# Design review: an antibody Fv against a PBS lyase HEAT repeat protein

## The starting interface

The starting design is an antibody Fv that sits across a mostly helical surface of the PBS lyase HEAT domain protein repeat-containing protein from Virgisporangium ochraceum. All structures and outcomes here come from computation, not from experiment.

Target sequence, possibly a single domain: MQQAIATTLGHLADPRAVGLLGRWRTHPQVQVRWSVCLALTPLAADDADALRHLVELTRDPHPPVRDWAYFGLYQTGQDTAQVRHALIAPDR

Starting design: VH: QVQLQETGGGLVQPGGSMKISCVTSGFGSGYITVSWVRQSPGKGLEWVAEIKIKQYSYTTYYAPSVKGRFTVSRDDSQNMVYLQMNNLRAEDTGIYYCAQTGRSTGILLYWGQGTTVTVSS VL: DIVLTQTPLTLPVSPGQRATISCRASQSLFSDFLNSLNWYQQKPGQPPKLLVHAGSVLFSGVPARFSGSGSGTDFTLTIHPVEPEDFATYYCQQSLEYPLTFGGGTKLEIK

Backbone model:
């Protein structure tokens, strides 16, 4: 359910979803967290909180979730110190 | 987003050597894992090699069909990834793509346009 | 090495219809809550483009008429309804272990 909702919110690219997606970035289910990365990606170019949530997800304990967070950062094209730091930091 | 462009393809004789290059550009280009994938007419796609980023100690991986003959390397200061191909065979003929691969997953996210390598007498 | 077998090799369909493409793996691709199976579309003269990853997750910007399903060894890519721009070759690819491997491709053709 929550994975499907996150996927749908990402397809709609509705900025009102950023709060919900941010709360789910620490969801206990891996598949929800990786769907959150995908949903945040189209939002992060224009929403600073969405970008911050993606940056935080690069530190997720699960390697594929980190990968999708990195993919989101590459796609947004946001060249900030926060994003550059996330890209060069050692993996957990 | 990252952009990838292959260069250096052409005609080479069997047993010869060739080095092809992948120029990466755009945001994040110095921090991507890169794979080489080749495609021959009628045979489809074959993953050839991969090189990880500095954070993964530049670890490399090879398909069995090329191991011992091909070497993938990178120069991050120039945003270049290289594929050195030695002892080339007719079956190495194809279009060679470089592609952004996930750091820990094998997803091939963005691909270059490809460069053609032809091994023929 | 993990072998991926795609069927059919060619699939004639008319626009508006459903296309179903199968990929069978020689061993399970499910590990650590993930199906390590990806789908790519390739049009003539172009590189492949990612459509689906993790068996069923659409990549950003991919139209909702594409869907991936299946788990373990049996995976399906479905296109419904088929649009004129969807006529292309489709490849599955496993990312569970090295060497990374692809299916042989399925060419979607106009009927």
């Amino acid at each position: 359910m929550q994975q499907a909702i996150a996927t749908t919110l990402g397809h709609l690219a509705d900025p009102r979803a950023v709060g919900l997606l941010g709360r789910w970035r620490t969801h206990p289910q891996v598949q929800v967290r990786w769907s959150v990365c995908l949903a945040l990606t189209p939002l992060a170019a224009d929403d600073a909180d969405a970008l911050r949530h993606l940056v935080e997800l690069t530190r997720d304990p699960h390697p594929p979730v980190r990968d999708w967070a990195y993919f989101g950062l590459y796609q947004t094209g946001q060249d900030t110190a926060q994003v550059r730091h996330a890209l060069i930091a050692p993996d957990r | 987003q990252v952009q990838l462009q292959e260069t250096g393809g052409g005609l080479v004789q069997p047993g010869g050597s060739m080095k092809i290059s992948c120029v990466t550009s755009g945001f994040g280009s110095g921090y991507i894992t890169v794979s080489w994938v080749r495609q021959s007419p009628g045979k489809g796609l074959e993953w050839v090699a991969e090189i990880k980023i500095k954070q993964y100690s530049y670890t490399t991986y090879y398909a069995p069909s090329v191991k011992g003959r091909f070497t993938v390397s990178r120069d991050d200061s120039q945003n270049m990834v290289y594929l050195q191909m030695n002892n080339l065979r007719a079956e190495d003929t194809g279009i060679y793509y470089c592609a952004q691969t996930g750091r820990s997953t094998g997803i091939l996210l963005y691909w270059g346009q490809g460069t053609t390598v032809t091994v023929s007498s | 090495d993990i072998v991926l077998t795609q069927t059919p090799l060619t699939l004639p369909v008319s626009p508006g219809q459903r296309a179903t493409i199968s990929c069978r793996a020689s061993q399970s691709l499910f590990s650590d809550f993930l199906n390590s199976l990806n789908w790519y579309q390739q049009k003539p003269g172009q590189p492949p483009k990612l459509l689906v990853h993790a068996g069923s997750v659409l990549f950003s910007g991919v139209p909702a008429r594409f869907s991936g399903s299946g788990s373990g060894t049996d995976f399906t890519l479905t296109i419904h309804p088929v649009e004129p721009e969807d006529f292309a070759t489709y490849y599955c690819q496993q990312s569970l272990e090295y060497p990374l491997t692809f299916g042989g491709g399925t060419k979607l053709e106009i009927k």

The prefixes H: and L: mark the binder's heavy and light chains, and unprefixed residues belong to the target. Numbering is sequential along each chain.

CDR-H3 occupies the centre, where H:Arg103, H:Ser104 and H:Thr105 hydrogen-bond to Asp67 through their backbones. H:Arg103 also bonds to Tyr70 and the Leu87 backbone. In CDR-H1, H:Phe27 lies against the Gly77–Asp79 loop, Val83 and Leu87. CDR-H2 reaches Asp91, while the light chain covers Trp34 and Trp68.

Each mutant is compared with its parent sequence, the best design up to that point.

## The heavy-chain loops and CDR-L2

In the mutant with H:p.Phe27Ala, H:p.Arg103Thr and H:p.Tyr110Trp, the binder's predicted hold on the target is far weaker. No reliable pose emerges, so the new contacts are unknown. Losing both the H:Phe27 ring and the long, hydrogen-bonding H:Arg103 side chain is a plausible cause, since H:Tyr110 only grazes Gln75 in the parent.

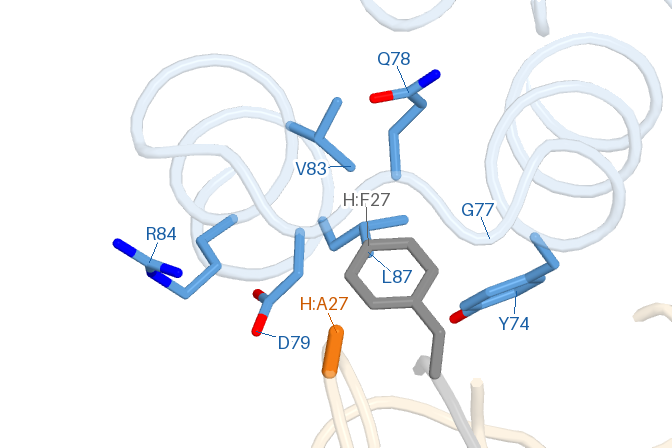
H:p.Phe27Ala near Gly77, Asp79, Val83 and Leu87, with the old side chain gray, the new one orange and target residues blue. Only one of the repeated predictions is pictured each time, with dashes for its possible hydrogen bonds; some don't hold up in repeat predictions, and the text doesn't count them.

Predicted affinity for H:p.Phe27Asn, H:p.Ile32Leu and L:p.Phe59Asp is compromised. The complex cannot be modelled with confidence. Asparagine is probably a poor substitute for a ring beside Val83 and Leu87, though reshaping H:Ile32 could also disturb its contact with Tyr74. L:Phe59 has no stable contact to lose.

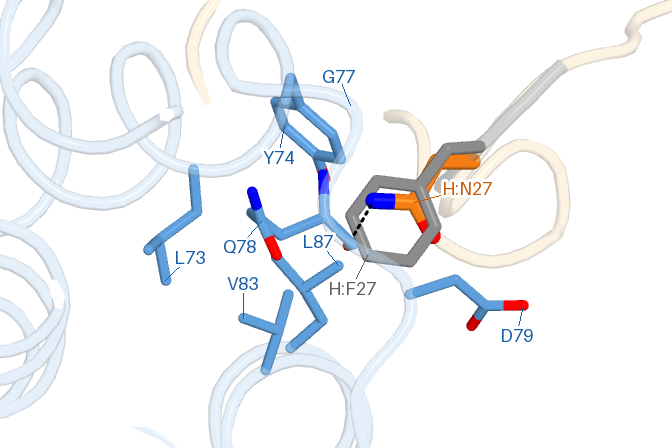
H:p.Phe27Asn beside the Gly77–Asp79 loop, Val83 and Leu87.

When you put H:p.Tyr56Asn, H:p.Gly102Glu and L:p.Val57Tyr into the binder, computed affinity falls sharply. In the parent, H:Tyr56 bonds to Asp91, H:Gly102 skims Asp67 and L:Val57 rests on Trp34. Glutamate might repel Asp67 and tyrosine might crowd Trp34, but without a dependable pose both ideas remain conjecture.

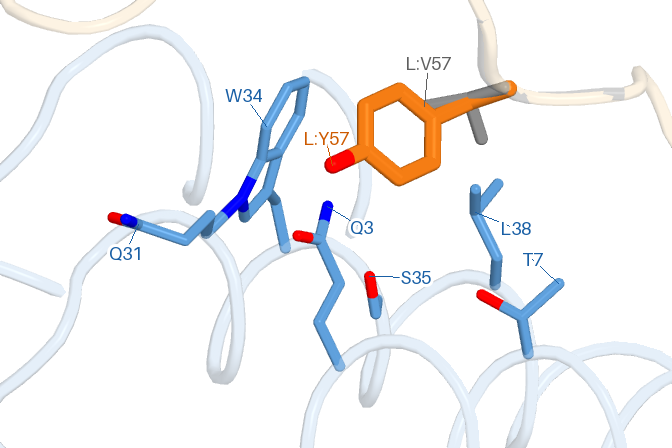
L:p.Val57Tyr, overlaid on the parent's pose, near Gln3, Gln31, Trp34 and Leu38.

The combination of H:p.Thr33Val, L:p.Ser31Tyr and L:p.Val57Thr is predicted to give a better binder. L:Thr57 keeps valine's branched shape and its contact with Trp34, and adds hydrogen bonds to Gln3 and Trp34. The other two positions make no lasting contact before or after, so the added hydroxyl is a likely contributor, although it is not tested alone. Elsewhere, H:Val2 meets Tyr74 and H:Gln100 meets Phe71, while H:Ser104 gives up bonds to Pro63 and Asp67. All three mutations enter the parent sequence.

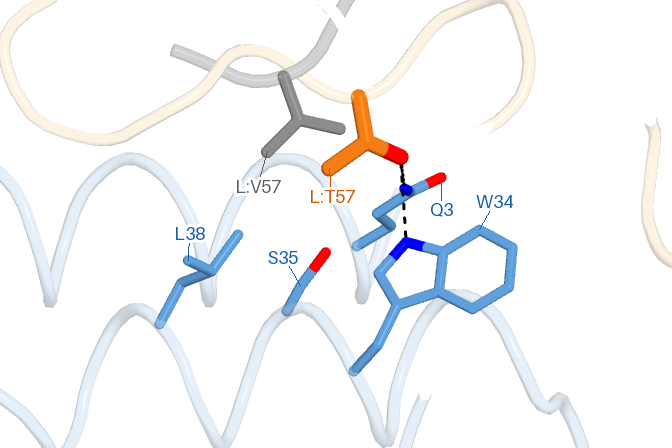
L:p.Val57Thr with Gln3, Trp34, Ser35 and Leu38.

## CDR-H3 and its neighbours around Asp67 and Tyr70

Pairing H:p.Ser104Gly with H:p.Tyr110Leu makes modelled binding weaker. Glycine preserves the backbone bond to Asp67 but loses serine's contact with Pro63 and its bond to Asp91. Leucine trades the parent's hydrogen bond to Gln75 for nonpolar contact with Phe71. The missing polar interactions, or a more flexible loop, may account for the decline.

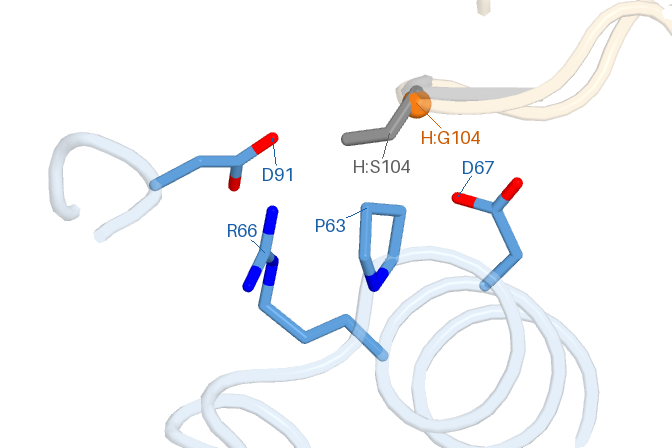
H:p.Ser104Gly near Pro63, Arg66, Asp67 and Asp91.

With H:p.Tyr31Thr, H:p.Arg103Tyr and H:p.Ser104Asn, the binder's hold is expected to be much weaker. The mutant has no trustworthy placement. It replaces the H:Tyr31 ring that lies on Leu87 and Ile88, an arginine that by now bonds to both Tyr70 and Tyr74, and the serine that bonds to Asp91. These possible costs cannot be separated.

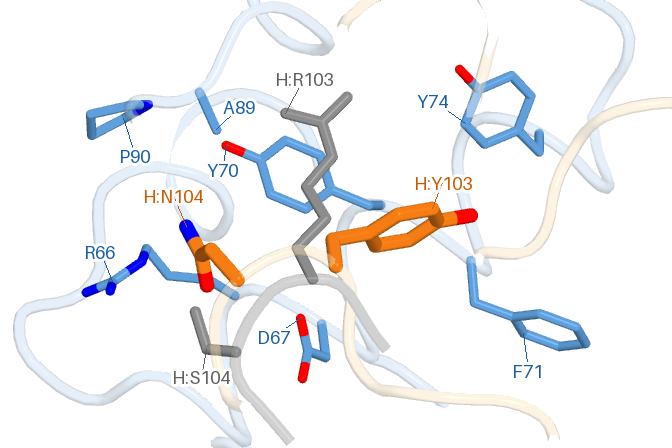
H:p.Arg103Tyr and H:p.Ser104Asn among Arg66, Asp67, Tyr70 and Tyr74.

Computed affinity for H:p.Gln55Val, H:p.Gln100Phe and H:p.Arg103Ile is reduced. H:Ile103 still touches Tyr70 and keeps the backbone bond to Asp67, but loses arginine's bonds to Tyr70, Tyr74 and Leu87. H:Val55 meets Pro90 in place of glutamine's bonds to the Leu87 and Ile88 backbones, while H:Phe100 retains Phe71 and Tyr74 as neighbours. Nonpolar contact apparently does not repay the lost hydrogen bonds.

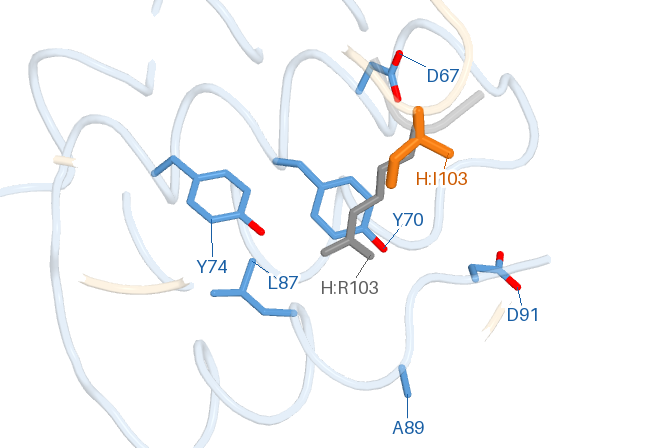
H:p.Arg103Ile with Asp67, Tyr70, Tyr74 and Leu87.

When H:p.Phe27Tyr, H:p.Arg103Tyr and L:p.Ser60Tyr go into the binder, predicted affinity drops steeply. No convincing pose is found. Tyrosine keeps a ring at heavy position 27, but at 103 it probably cannot reproduce arginine's flexible reach and bonding. Added bulk at L:Ser60, which only brushes Leu38, may also matter.

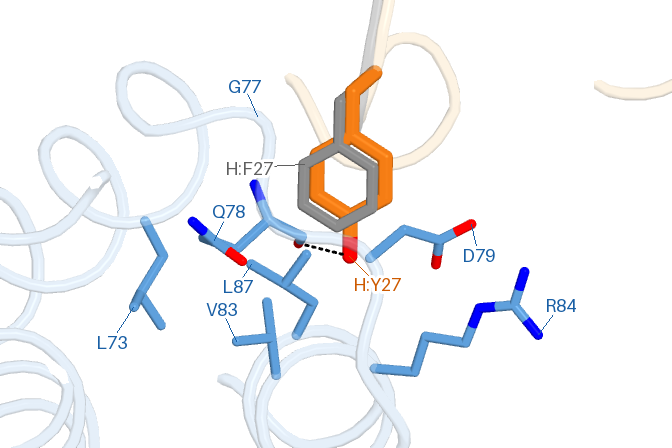
H:p.Phe27Tyr beside Gly77, Gln78, Asp79, Val83 and Leu87.

## The Tyr74–Leu87 patch and the acidic sites

The mutant carrying H:p.Gly28Phe and H:p.Gly102Thr is modelled as a better binder. Both glycines scarcely reach the target. H:Phe28 now spreads over Tyr74, Gly77, Val83 and Leu87, and H:Thr102 sits against Asp67. H:Tyr110 and L:Phe59 also gain contact with Phe71. Covering this largely hydrophobic surface seems to outweigh the loss of contacts between the heavy chain's N-terminus and Tyr74, and between H:Phe27 and Val83. Both mutations are carried forward.

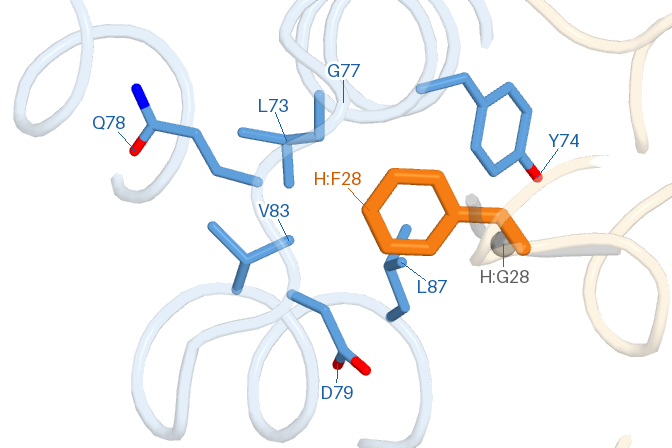
H:p.Gly28Phe with Tyr74, Gly77, Val83 and Leu87.

Together, H:p.Tyr56Asp, H:p.Thr105Glu and L:p.Phe30Lys make predicted binding stronger. The local contacts do not explain this. H:Asp56 loses tyrosine's bond to Asp91 and puts a like charge beside it. H:Glu105 does the same at Asp67, although its backbone bond survives. Light position 30 stays off the target.

The benefit may be indirect, as L:Phe33 gains contact with Val30 and Gln31, and H:Thr102 with Trp68, even though light-chain hydrogen bonds to Trp34 and Trp68 disappear. This mutant becomes the parent sequence.

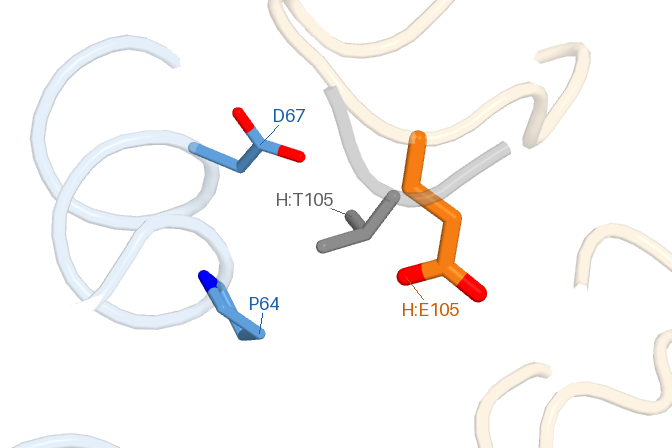
H:p.Thr105Glu next to Pro64 and Asp67.

In the H:p.Phe28Ala and H:p.Thr102Gly mutant, the computed hold is far weaker. Alanine reaches only Tyr74, and glycine gives up threonine's close fit against Asp67 and Trp68. This supports the value of filling these two sites, without showing which matters more.

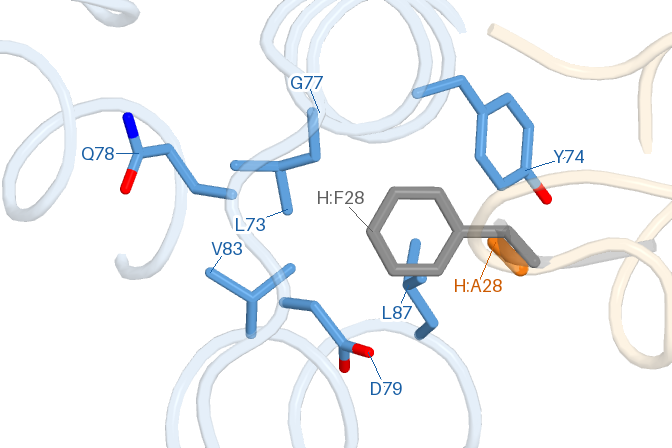
H:p.Phe28Ala near Tyr74, Gly77, Val83 and Leu87.

Expected affinity for H:p.Phe28Asn, H:p.Ser104Asn and L:p.Asp32Lys is severely compromised. H:Asn28 makes no persistent contact, and L:Lys32 loses aspartate's bond to His62. H:Asn104 keeps its bonds to Asp67 and adds contacts with Pro63 and Asp91, so the missing ring at heavy position 28 is a likelier cause.

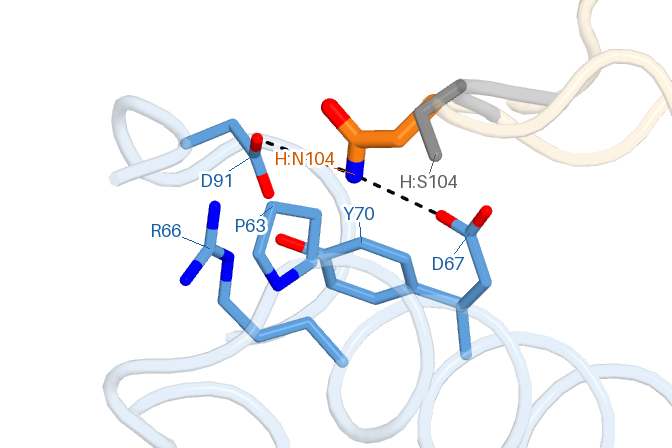
H:p.Ser104Asn among Pro63, Asp67, Tyr70 and Asp91.

When you introduce H:p.Phe28His and L:p.Asp32His, predicted affinity roughly holds. H:His28 covers Tyr74, Asp79, Val83 and Leu87 and bonds to the Gln78 backbone, suggesting that another flat ring can serve here. L:His32 loses the bond to His62, a loss that appears either minor or compensated. The parent sequence is retained.

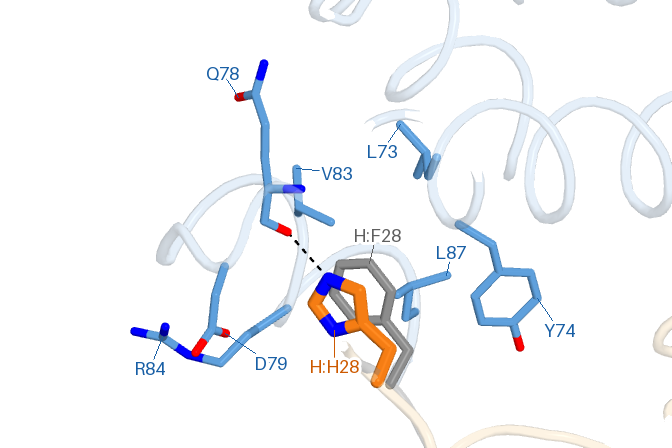
H:p.Phe28His with Tyr74, Gln78, Asp79, Val83 and Leu87.

## Heavy-chain contacts and the light chain at Trp34

H:p.Arg103Val with L:p.His53Tyr is predicted to give a much worse binder. Its position on the target is uncertain. Valine's side chain cannot supply arginine's bonds to Tyr74 and the Leu87 backbone, and tyrosine may be too large where L:His53 meets Trp34 and Trp68.

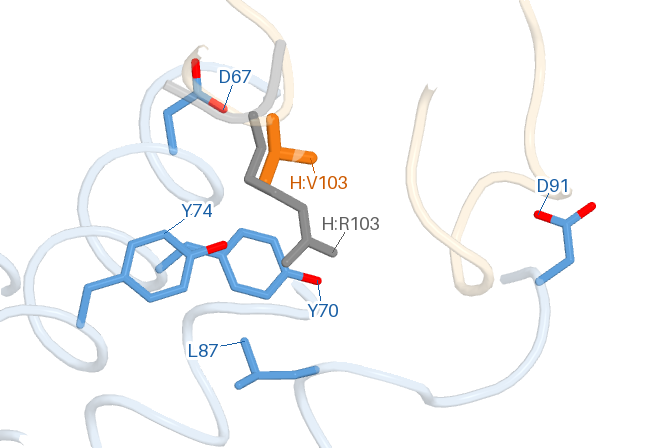
H:p.Arg103Val near Asp67, Tyr70, Tyr74 and Leu87.

Combining H:p.Phe27Val, L:p.Tyr31Phe and L:p.Phe33His makes modelled binding far weaker. H:Val27 keeps Asp79 but loses Gly77, and L:His33 no longer engages Val30, Gln31 or Trp34. Light position 31 loses only a glancing contact with Pro64. Reduced ring contact on both flanks is a reasonable explanation.

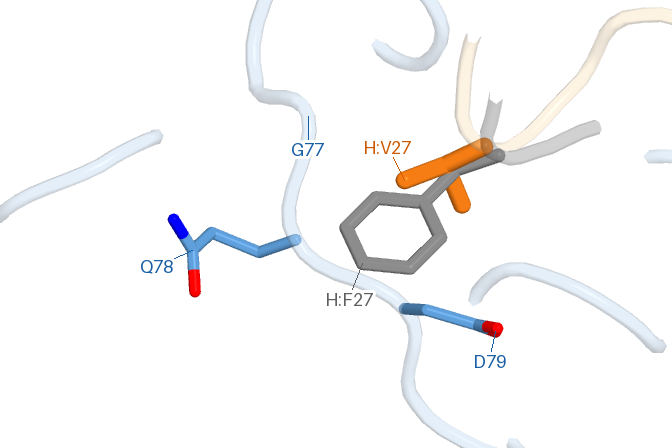
H:p.Phe27Val beside Gly77, Gln78 and Asp79.

## The whole interface

The best design carries H:p.Gly28Phe, H:p.Thr33Val, H:p.Tyr56Asp, H:p.Gly102Thr, H:p.Thr105Glu, L:p.Phe30Lys, L:p.Ser31Tyr and L:p.Val57Thr. Its interface is confidently modelled, and it is predicted to bind far better than the starting design.

Final design: VH: QVQLQETGGGLVQPGGSMKISCVTSGFFSGYIVVSWVRQSPGKGLEWVAEIKIKQDSYTTYYAPSVKGRFTVSRDDSQNMVYLQMNNLRAEDTGIYYCAQTTRSEGILLYWGQGTTVTVSS VL: DIVLTQTPLTLPVSPGQRATISCRASQSLKYDFLNSLNWYQQKPGQPPKLLVHAGSTLFSGVPARFSGSGSGTDFTLTIHPVEPEDFATYYCQQSLEYPLTFGGGTKLEIK

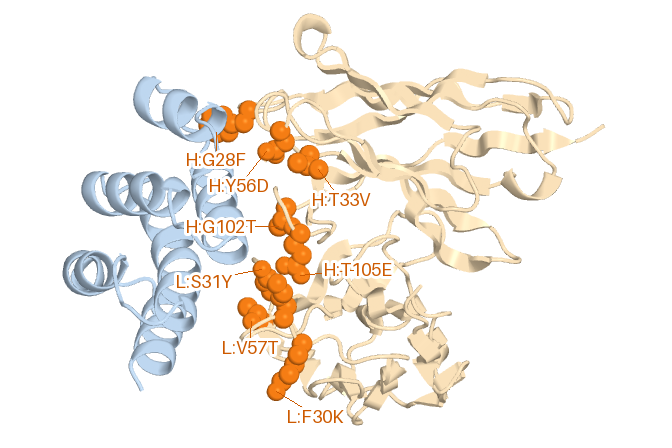
The final complex, with the target pale blue, the binder pale orange and side chains that differ from the start as orange spheres.

The predictions favor a CDR-H3 whose backbone bonds to Asp67, with threonine at H:102, serine at H:104 and arginine at H:103 reaching Tyr70, Tyr74 and Leu87. Every mutant that replaces this arginine fares worse, though none changes it alone. In CDR-H1, they favor phenylalanine at H:27 and a flat ring, phenylalanine or perhaps histidine, at H:28 over Tyr74, Val83 and Leu87. Around Trp34, the preferred set is L:Phe33, L:His53 and a small polar residue such as L:Thr57.

The changes to avoid, on these predictions, are stripping the rings from H:27 or H:28 and exchanging the hydrogen-bonding side chains at H:55 and H:103 for nonpolar ones. Added bulk beside Trp34 also looks risky. The acidic residues at H:56 and H:105 succeed only as part of a combined mutant, and give no general reason to place negative charge next to the target's aspartates.